# Shaping a minibinder for a Salvia B3 domain

The target, a B3 domain-containing protein-like protein from Salvia (possibly one domain of it): MASDDGALTYHRLPSFVKVFSAVRNMDELRLPPEWVALHGGDLPFQCKLVMSNGTRWTVRNLRIASGCHFHVGWPEFRRDIELEHGDKLTFTLVDVGTFHVKRYKTGPAGHEGVISNIG

The starting 71-residue binder: MTKEEFKKKVREVLEERDDDILIAFEDALNNPELAEDLAHRFSAQADVYAKLLGFKDAEELVKFLKEAAKQ

Predicted complex (target, then binder):
Amino acid sequence: MASDDGALTYHRLPSFVKVFSAVRNMDELRLPPEWVALHGGDLPFQCKLVMSNGTRWTVRNLRIASGCHFHVGWPEFRRDIELEHGDKLTFTLVDVGTFHVKRYKTGPAGHEGVISNIG
Amino acid sequence: MTKEEFKKKVREVLEERDDDILIAFEDALNNPELAEDLAHRFSAQADVYAKLLGFKDAEELVKFLKEAAKQ
Repeated sequence: MASDDGALTYHRLPSFVKVFSAVRNMDELRLPPEWVALHGGDLPFQCKLVMSNGTRWTVRNLRIASGCHFHVGWPEFRRDIELEHGDKLTFTLVDVGTFHVKRYKTGPAGHEGVISNIG
Repeated sequence: MTKEEFKKKVREVLEERDDDILIAFEDALNNPELAEDLAHRFSAQADVYAKLLGFKDAEELVKFLKEAAKQ
């Protein structure tokens, strides 16, 4: 009797979370350094970002002293999905150089200091 | 641990580590879909931050987040 582990396969893939900052992330997004240390060694120069609706973008993986960054292609992705300051993004490595991205729009907690009294 | 105590611990850890997963943990307190997504992700990052936030491991942090998000 073989167990179907397809649903668990996705959740066991390497993943990381980023919060989009309109101050820091207009032109690039740095990948978390601990994630890169564990899983980033074989990332190709060109990566793909894919969303659940099947849309995809090419972004370049730039490795420099400050870490690993999505750089070329990132502004197009940001612009196309209209990222807003505070949005949470989860990235799951679903294939070589391919990240499935989920976006969680900023809720009341992410508003710039006015959300504590929404009443 | 209360949601307010958790937020305070998140802010303390953020002073030493500017990492976006910490902000996502805070947001998950009030976002069940995000809490569920984070609960299904076990990574080395989650264990490191769980310990910094005062939990035994990522499993304990995840249990807390799921319970908190129900409120």

The target site spans strand residues Ser15 to Val19, Lys88, Thr90, Thr92, Lys102 and Tyr104; loop residues Arg12 to Pro14 and His111; and helical residues Glu34, Trp35, Leu38 and His39. Every structure and binding change here is computed rather than measured.

Each round mutates the parent, the best binder so far. The starting parent has no reliable placement on the target.

## Round 1

True or false: A24V with L34I would boost affinity.

Prediction: False; affinity stays about level. These conservative swaps in helices 2 and 3 leave the binder's placement uncertain, so there are no contacts to compare. The parent stays.

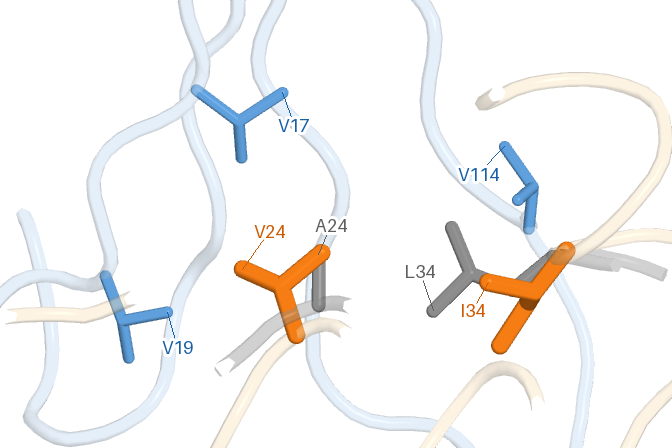
A24V and L34I near target Val17 and Val19, with old side chains gray, new ones orange and target residues blue. Only one of the repeated predictions is pictured each time, with dashes for its possible hydrogen bonds; a bond that most other predictions lack is treated as absent in the text.

## Round 2

How do D20T, I23K and S43N affect binding?

Prediction: Negative. Helix 2 loses an acid and trades a hydrophobe for lysine, while a loop serine becomes an amide. Neither design docks convincingly, so contacts cannot explain the decline. All three are dropped.

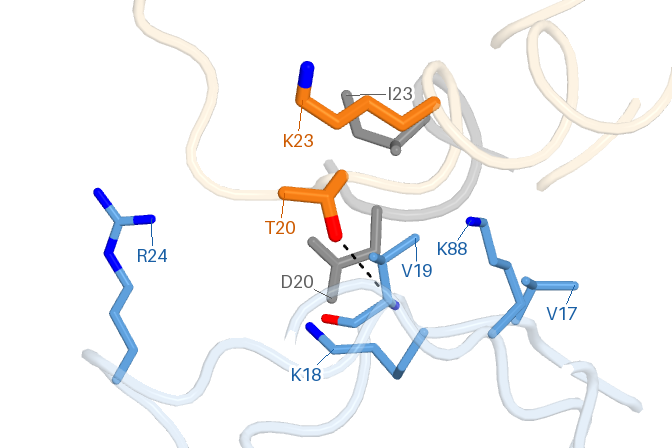
D20T and I23K near target Lys18, Val19 and Lys88.

## Round 3

Does H40N improve on the parent?

Prediction: Yes, an improvement. The binder now settles into a pose, although Asn40, in helix 3, makes no lasting target contact. Its benefit may be indirect. H40N is kept.

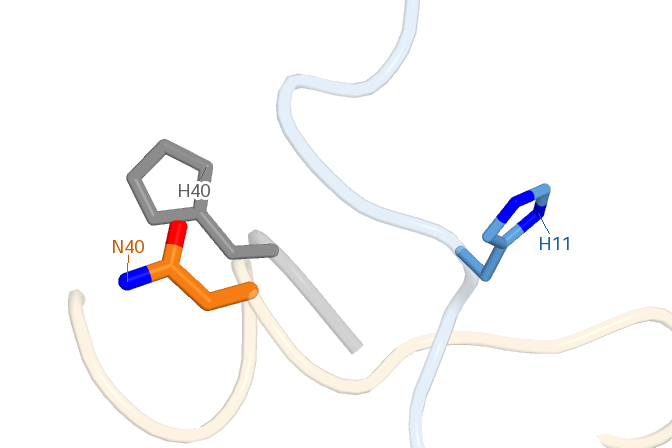
H40N near target His11.

## Round 4

Is the effect of E15K with A44S on affinity positive, negative or null?

Prediction: Positive. Neither binder position, 15 in helix 1 or 44 in a loop, steadily touches the target before or after, so the gain is unexplained. Both carry forward.

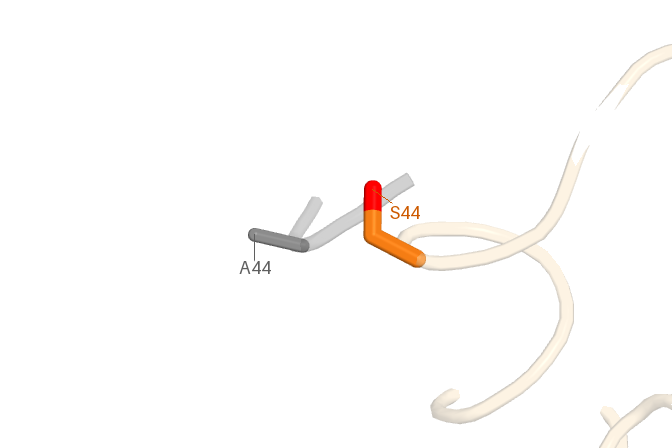
A44S, with no target residue close enough to draw.

## Round 5

True or false: D27E with R41D would strengthen binding.

Prediction: False; affinity falls sharply. In the parent, helix 2's Asp27 forms a salt bridge with target Lys88, and loop residue Arg41 hydrogen-bonds to target Ser15 and Thr92. Lengthening the acid while reversing the arginine's charge leaves no dependable pose. Either could be responsible, and both are discarded.

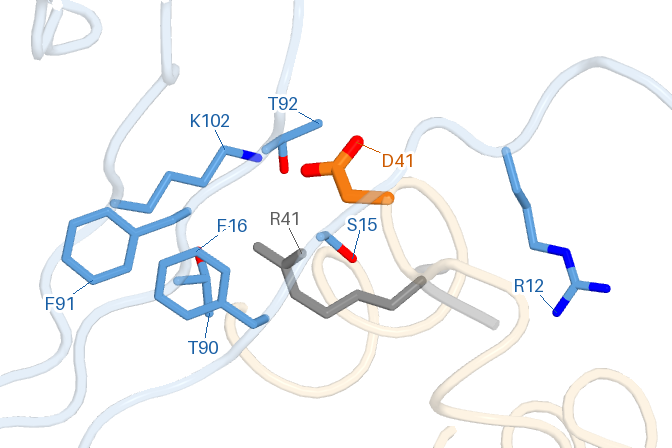
R41D near target Ser15, Thr90 and Thr92.

## Round 6

What do E33V and A58Y do to binding?

Prediction: Negative. In helix 3, Val33 packs against target Tyr104, which the glutamate only grazed. In helix 5, Tyr58 brushes target Arg12, where alanine made no steady contact. The pose moves, and the added contact does not explain the decline. The parent stands.

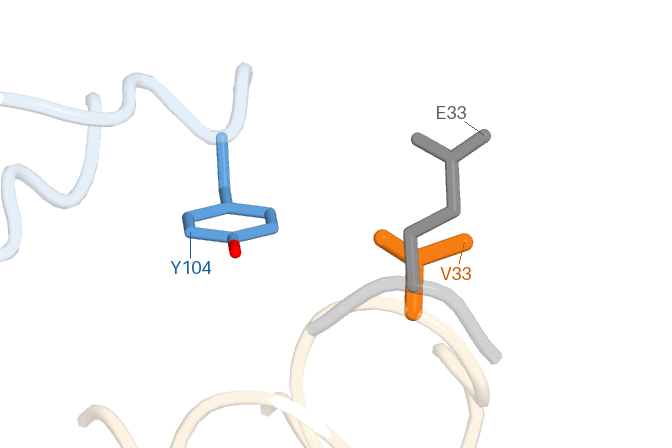
E33V beside target Tyr104.

## Round 7

Is the R41Y variant a better binder than the parent?

Prediction: No, it's a step backward. Tyr41 makes a backbone hydrogen bond with target Ser15 and rests against Thr92, but loses arginine's bond to Thr92 and its packing on Thr90. The binder shifts, its Asp37 gaining a salt bridge to target Lys102. A rigid ring may suit these small hydroxyl residues poorly. Arg41 stays.

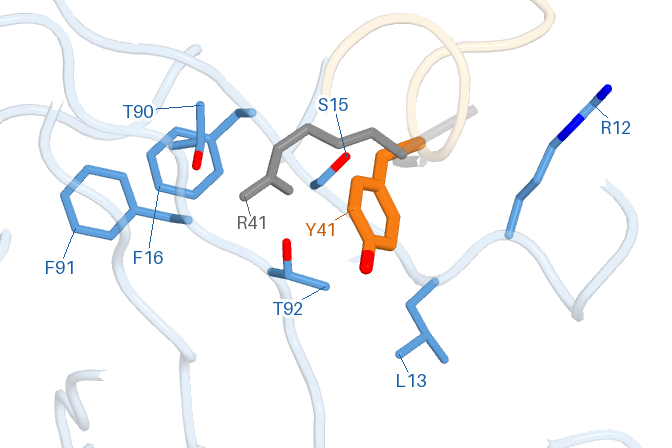
R41Y near target Ser15, Thr90 and Thr92.

## Round 8

Is R41K positive, negative or null for affinity?

Prediction: Strongly positive. Lys41 packs against target Ser15 and hydrogen-bonds to Thr90 and Thr92, where arginine bonded to Ser15 and Thr92. The pose adjusts, and binder Asp37 stops packing on Thr90. Lysine keeps the charge, and its compact tip plausibly fits the threonine hydroxyls better. R41K joins the parent.

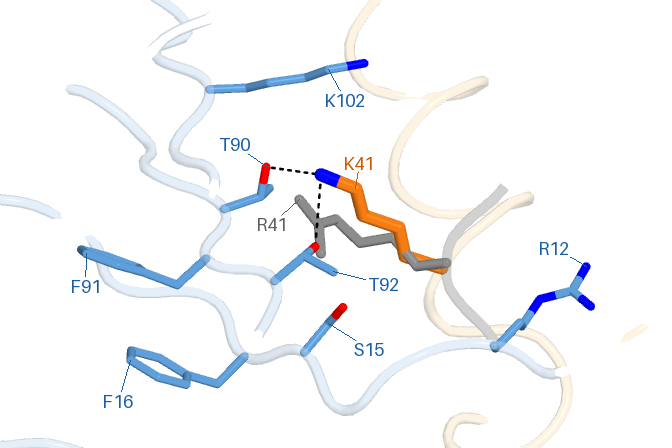
R41K near target Ser15, Thr90 and Thr92.

## Round 9

True or false: K41E would raise affinity.

Prediction: False; affinity drops steeply, and the binder loses its defined position. Glutamate is shorter and cannot donate lysine's hydrogen bonds to target Thr90 and Thr92, a likely cause. Lys41 remains.

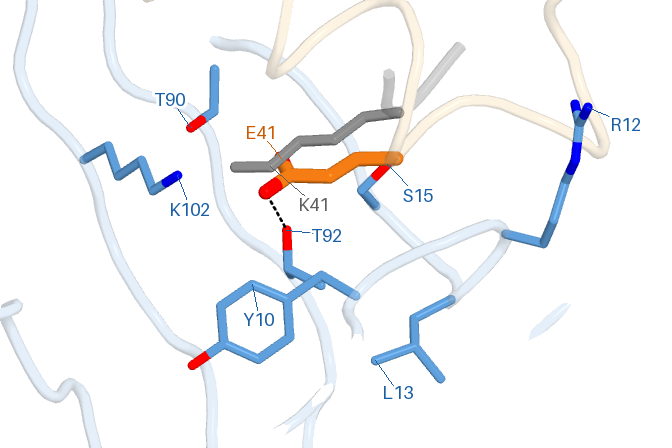
K41E near target Ser15, Thr90 and Thr92.

## Round 10

What is the effect of L34K, K41D and Y49H on binding?

Prediction: Negative, strongly so. The parent's Leu34 packs against target Tyr104, its Lys41 bonds to the threonines, and its Tyr49, in helix 4, grazes target Glu34. The variant has no credible pose. An acid at 41 is suspect after round 9, but is not isolated here. None is kept.

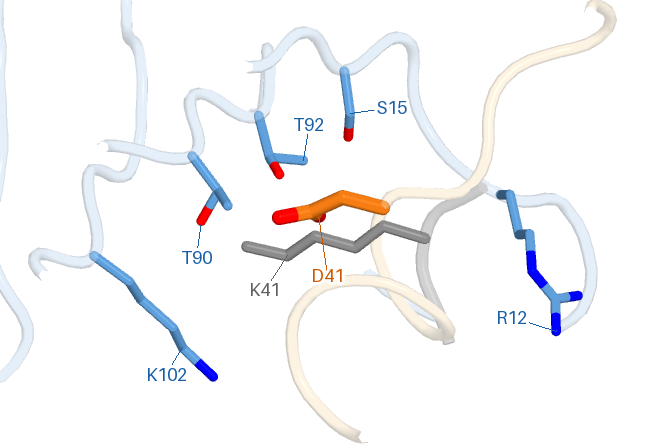
K41D superposed near target Ser15, Thr90 and Thr92.

## Round 11

Is L34Q an improvement for binding?

Prediction: No, it's a long step backward. Glutamine replaces the leucine lying against target Tyr104, and the docking becomes uncertain. That aromatic ring probably needs a nonpolar partner. Leu34 stays.

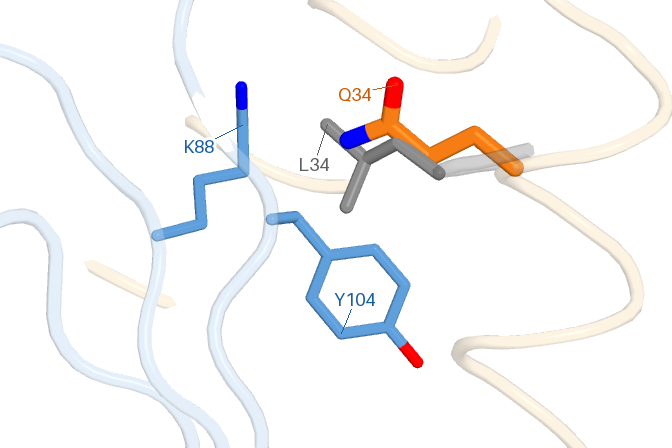
L34Q near target Lys88 and Tyr104.

## Round 12

Are I21K, D27E and L34Q together positive, negative or null for affinity?

Prediction: Strongly negative, with no settled pose. The mutations alter binder Ile21, which packs on target Val17, along with the partners of target Lys88 and Tyr104. L34Q alone already causes a large predicted loss, so we learn little about the other two. The parent is unchanged.

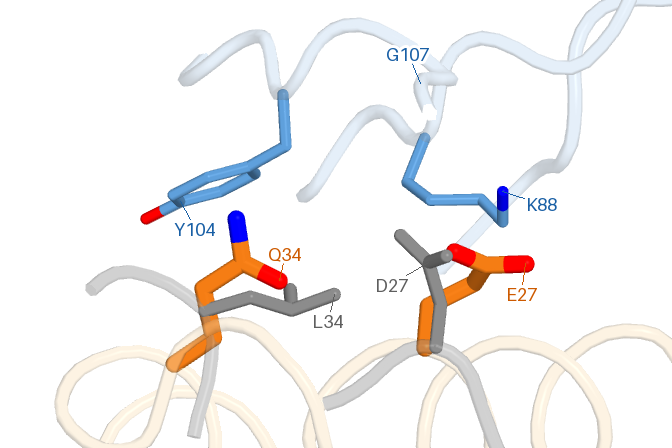
D27E and L34Q superposed near target Lys88 and Tyr104.

## Round 13

True or false: R17K, S43L and K66E would boost affinity.

Prediction: True, affinity goes up. Loop residue Leu43 packs on target Ser15 and Phe16, taking over from binder Phe42, whereas serine only skimmed target Arg12. Lys17, also in a loop, gives up arginine's salt bridge to target Glu34. Position 66, in helix 5, still makes no steady contact.

As the pose shifts, binder Asp37 gains packing on target Thr90 and a salt bridge to Lys102, while binder Lys41 trades its Thr90 hydrogen bond for packing. Leucine's nonpolar contact may help, but cannot be credited alone. All three carry forward.

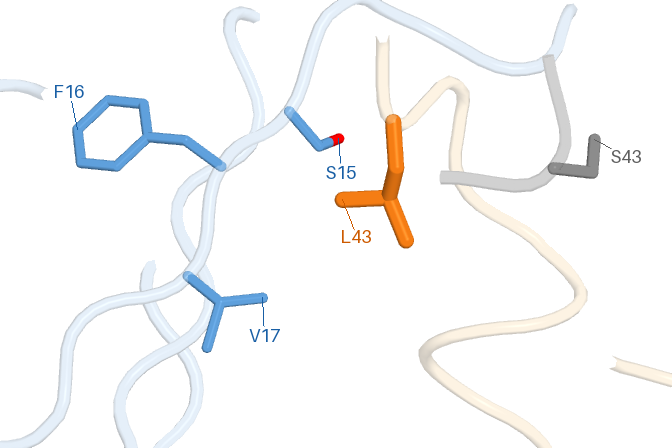
S43L superposed near target Ser15, Phe16 and Val17.

## Round 14

How, do L34E and S44A affect binding?

Prediction: Negative, by a wide margin, and the placement becomes unreliable. A charge replaces the leucine against target Tyr104, and alanine replaces a serine lightly touching target Trp35, Leu38 and His39. Round 11 makes L34E the likelier cause, though it is not isolated. Both are dropped.

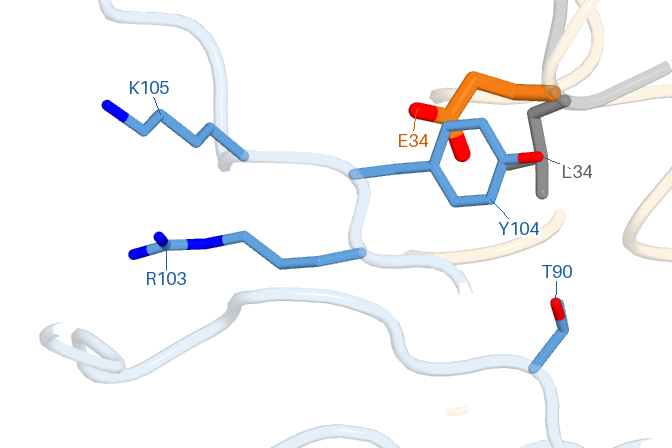
L34E superposed near target Thr90 and Tyr104.

## Round 15

Does combining A39L, N40F and L43V improve on the parent?

Prediction: No, it's a major setback, with no trustworthy pose. In helix 3, Ala39 has a backbone hydrogen bond with target Arg12, which Asn40 also grazes. Larger side chains might crowd that spot, while valine at 43 may fall short of target Phe16. The causes cannot be separated, and the parent holds.

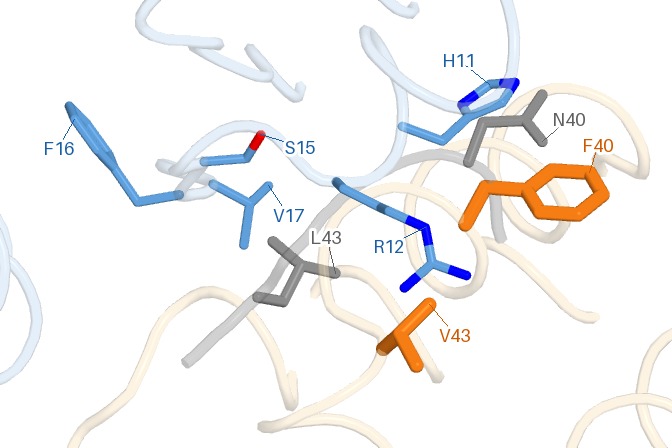
N40F and L43V near target Arg12, Ser15 and Phe16.

## Round 16

Is the effect of F42G on affinity positive, negative or null?

Prediction: Strongly negative. Binder Phe42 nestles against target Arg12, Leu13, Pro14 and His39, and its backbone hydrogen-bonds to the backbones of Leu13 and Ser15. With glycine, no clear pose survives, presumably because the ring's packing is gone and the loop is looser. Phe42 stays.

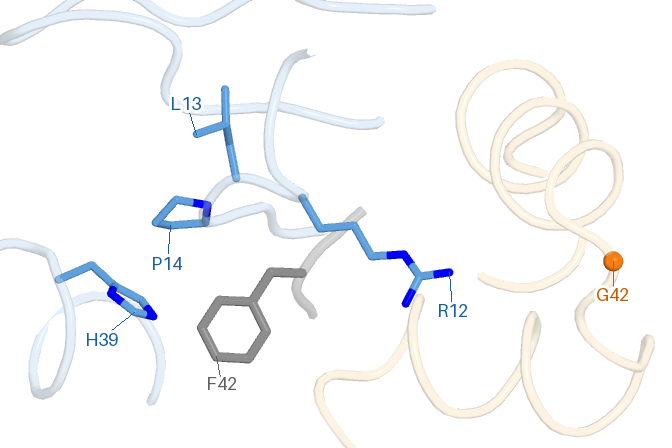
F42G superposed near target Arg12, Leu13, Pro14 and His39.

## Round 17

True or false: F42K would tighten binding.

Prediction: False; affinity plunges, and the pose is again undefined. Lysine offers length but no flat ring, and would bring positive charge near target Arg12. Together with the glycine result, this suggests a need for nonpolar bulk. The parent is retained.

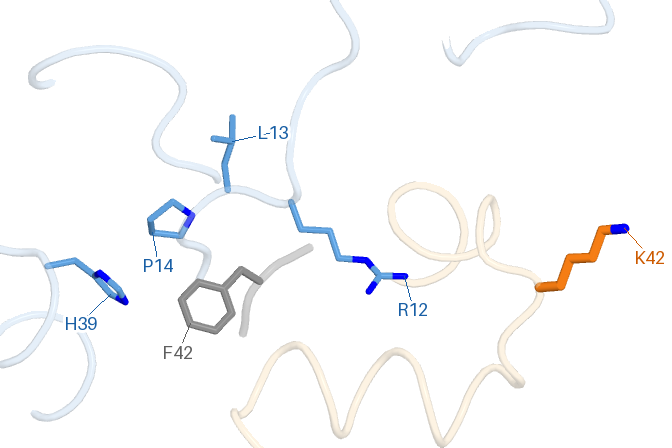
F42K superposed near target Arg12, Leu13, Pro14 and His39.

## Round 18

What is the effect of L34Y on binding?

Prediction: Negative, heavily so. Tyr34 still packs on target Tyr104 and also reaches Lys88. Binder Ala24 and Glu33 gain packing on target Val17 and Tyr104 respectively, and binder Ser44 bonds to target His39, while binder Asp37 loses its packing on Thr90. These mostly added contacts do not explain the loss; perhaps tyrosine is too large or polar here. Leu34 remains.

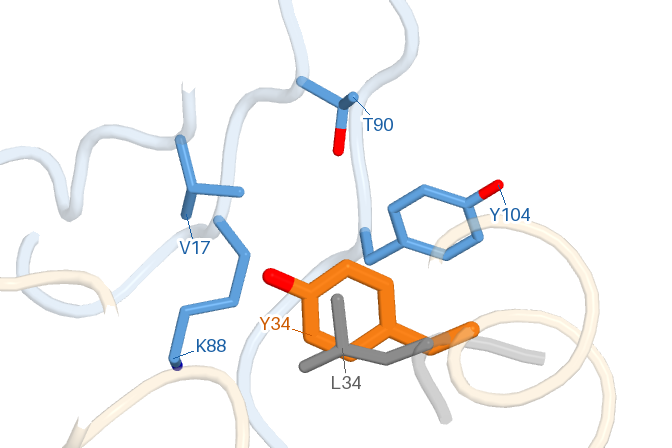
L34Y near target Lys88, Thr90 and Tyr104.

## The resulting design

The best binder overall comes from round 13: MTKEEFKKKVREVLKEKDDDILIAFEDALNNPELAEDLANKFLSQADVYAKLLGFKDAEELVKFLEEAAKQ

It carries E15K, R17K, H40N, R41K, S43L, A44S and K66E. Its modelled interface is confident, and it is predicted to bind far better than the start.

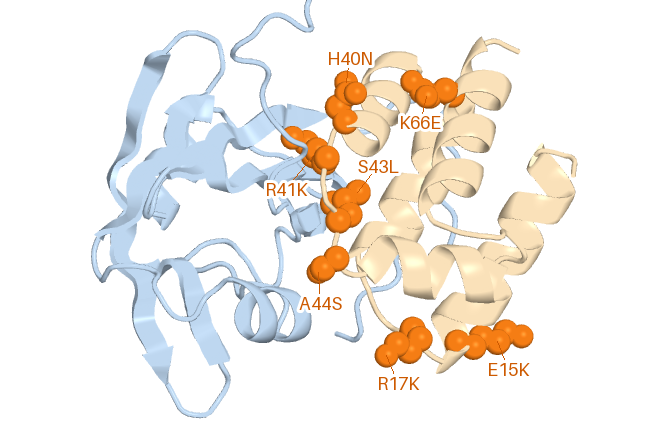
The final complex, with the target pale blue, the binder pale orange and side chains differing from the start as orange spheres.

## What this target wants

The predictions favor a binder loop laid along target Arg12 to Phe16. At binder position 41 they prefer lysine, facing target Thr90 and Thr92, over arginine, tyrosine or glutamate. At 42 they favor phenylalanine, with its ring packed and its backbone paired to the target's. Leu43 adds nonpolar contact with target Phe16, although it is never tested alone.

In helix 3, the predictions favor leucine at 34 against target Tyr104. Beside it, binder Asp37 hydrogen-bonds to target Thr90 and Tyr104 and pairs with Lys102. Asparagine beats histidine at 40, for reasons the contacts leave unclear.

Helix 2 extends the modelled interface: Asp20 and Asp27 form salt bridges with target Lys18 and Lys88, while Ile21 and Ile23 cover target Val17 and Val19. These pairings suggest acids opposite the lysines and hydrophobes opposite the valines, though none is tested singly.

The predictions argue against acids at binder position 41, glycine or lysine at 42, and polar or oversized residues at 34. They also show that extra contact need not mean better predicted binding.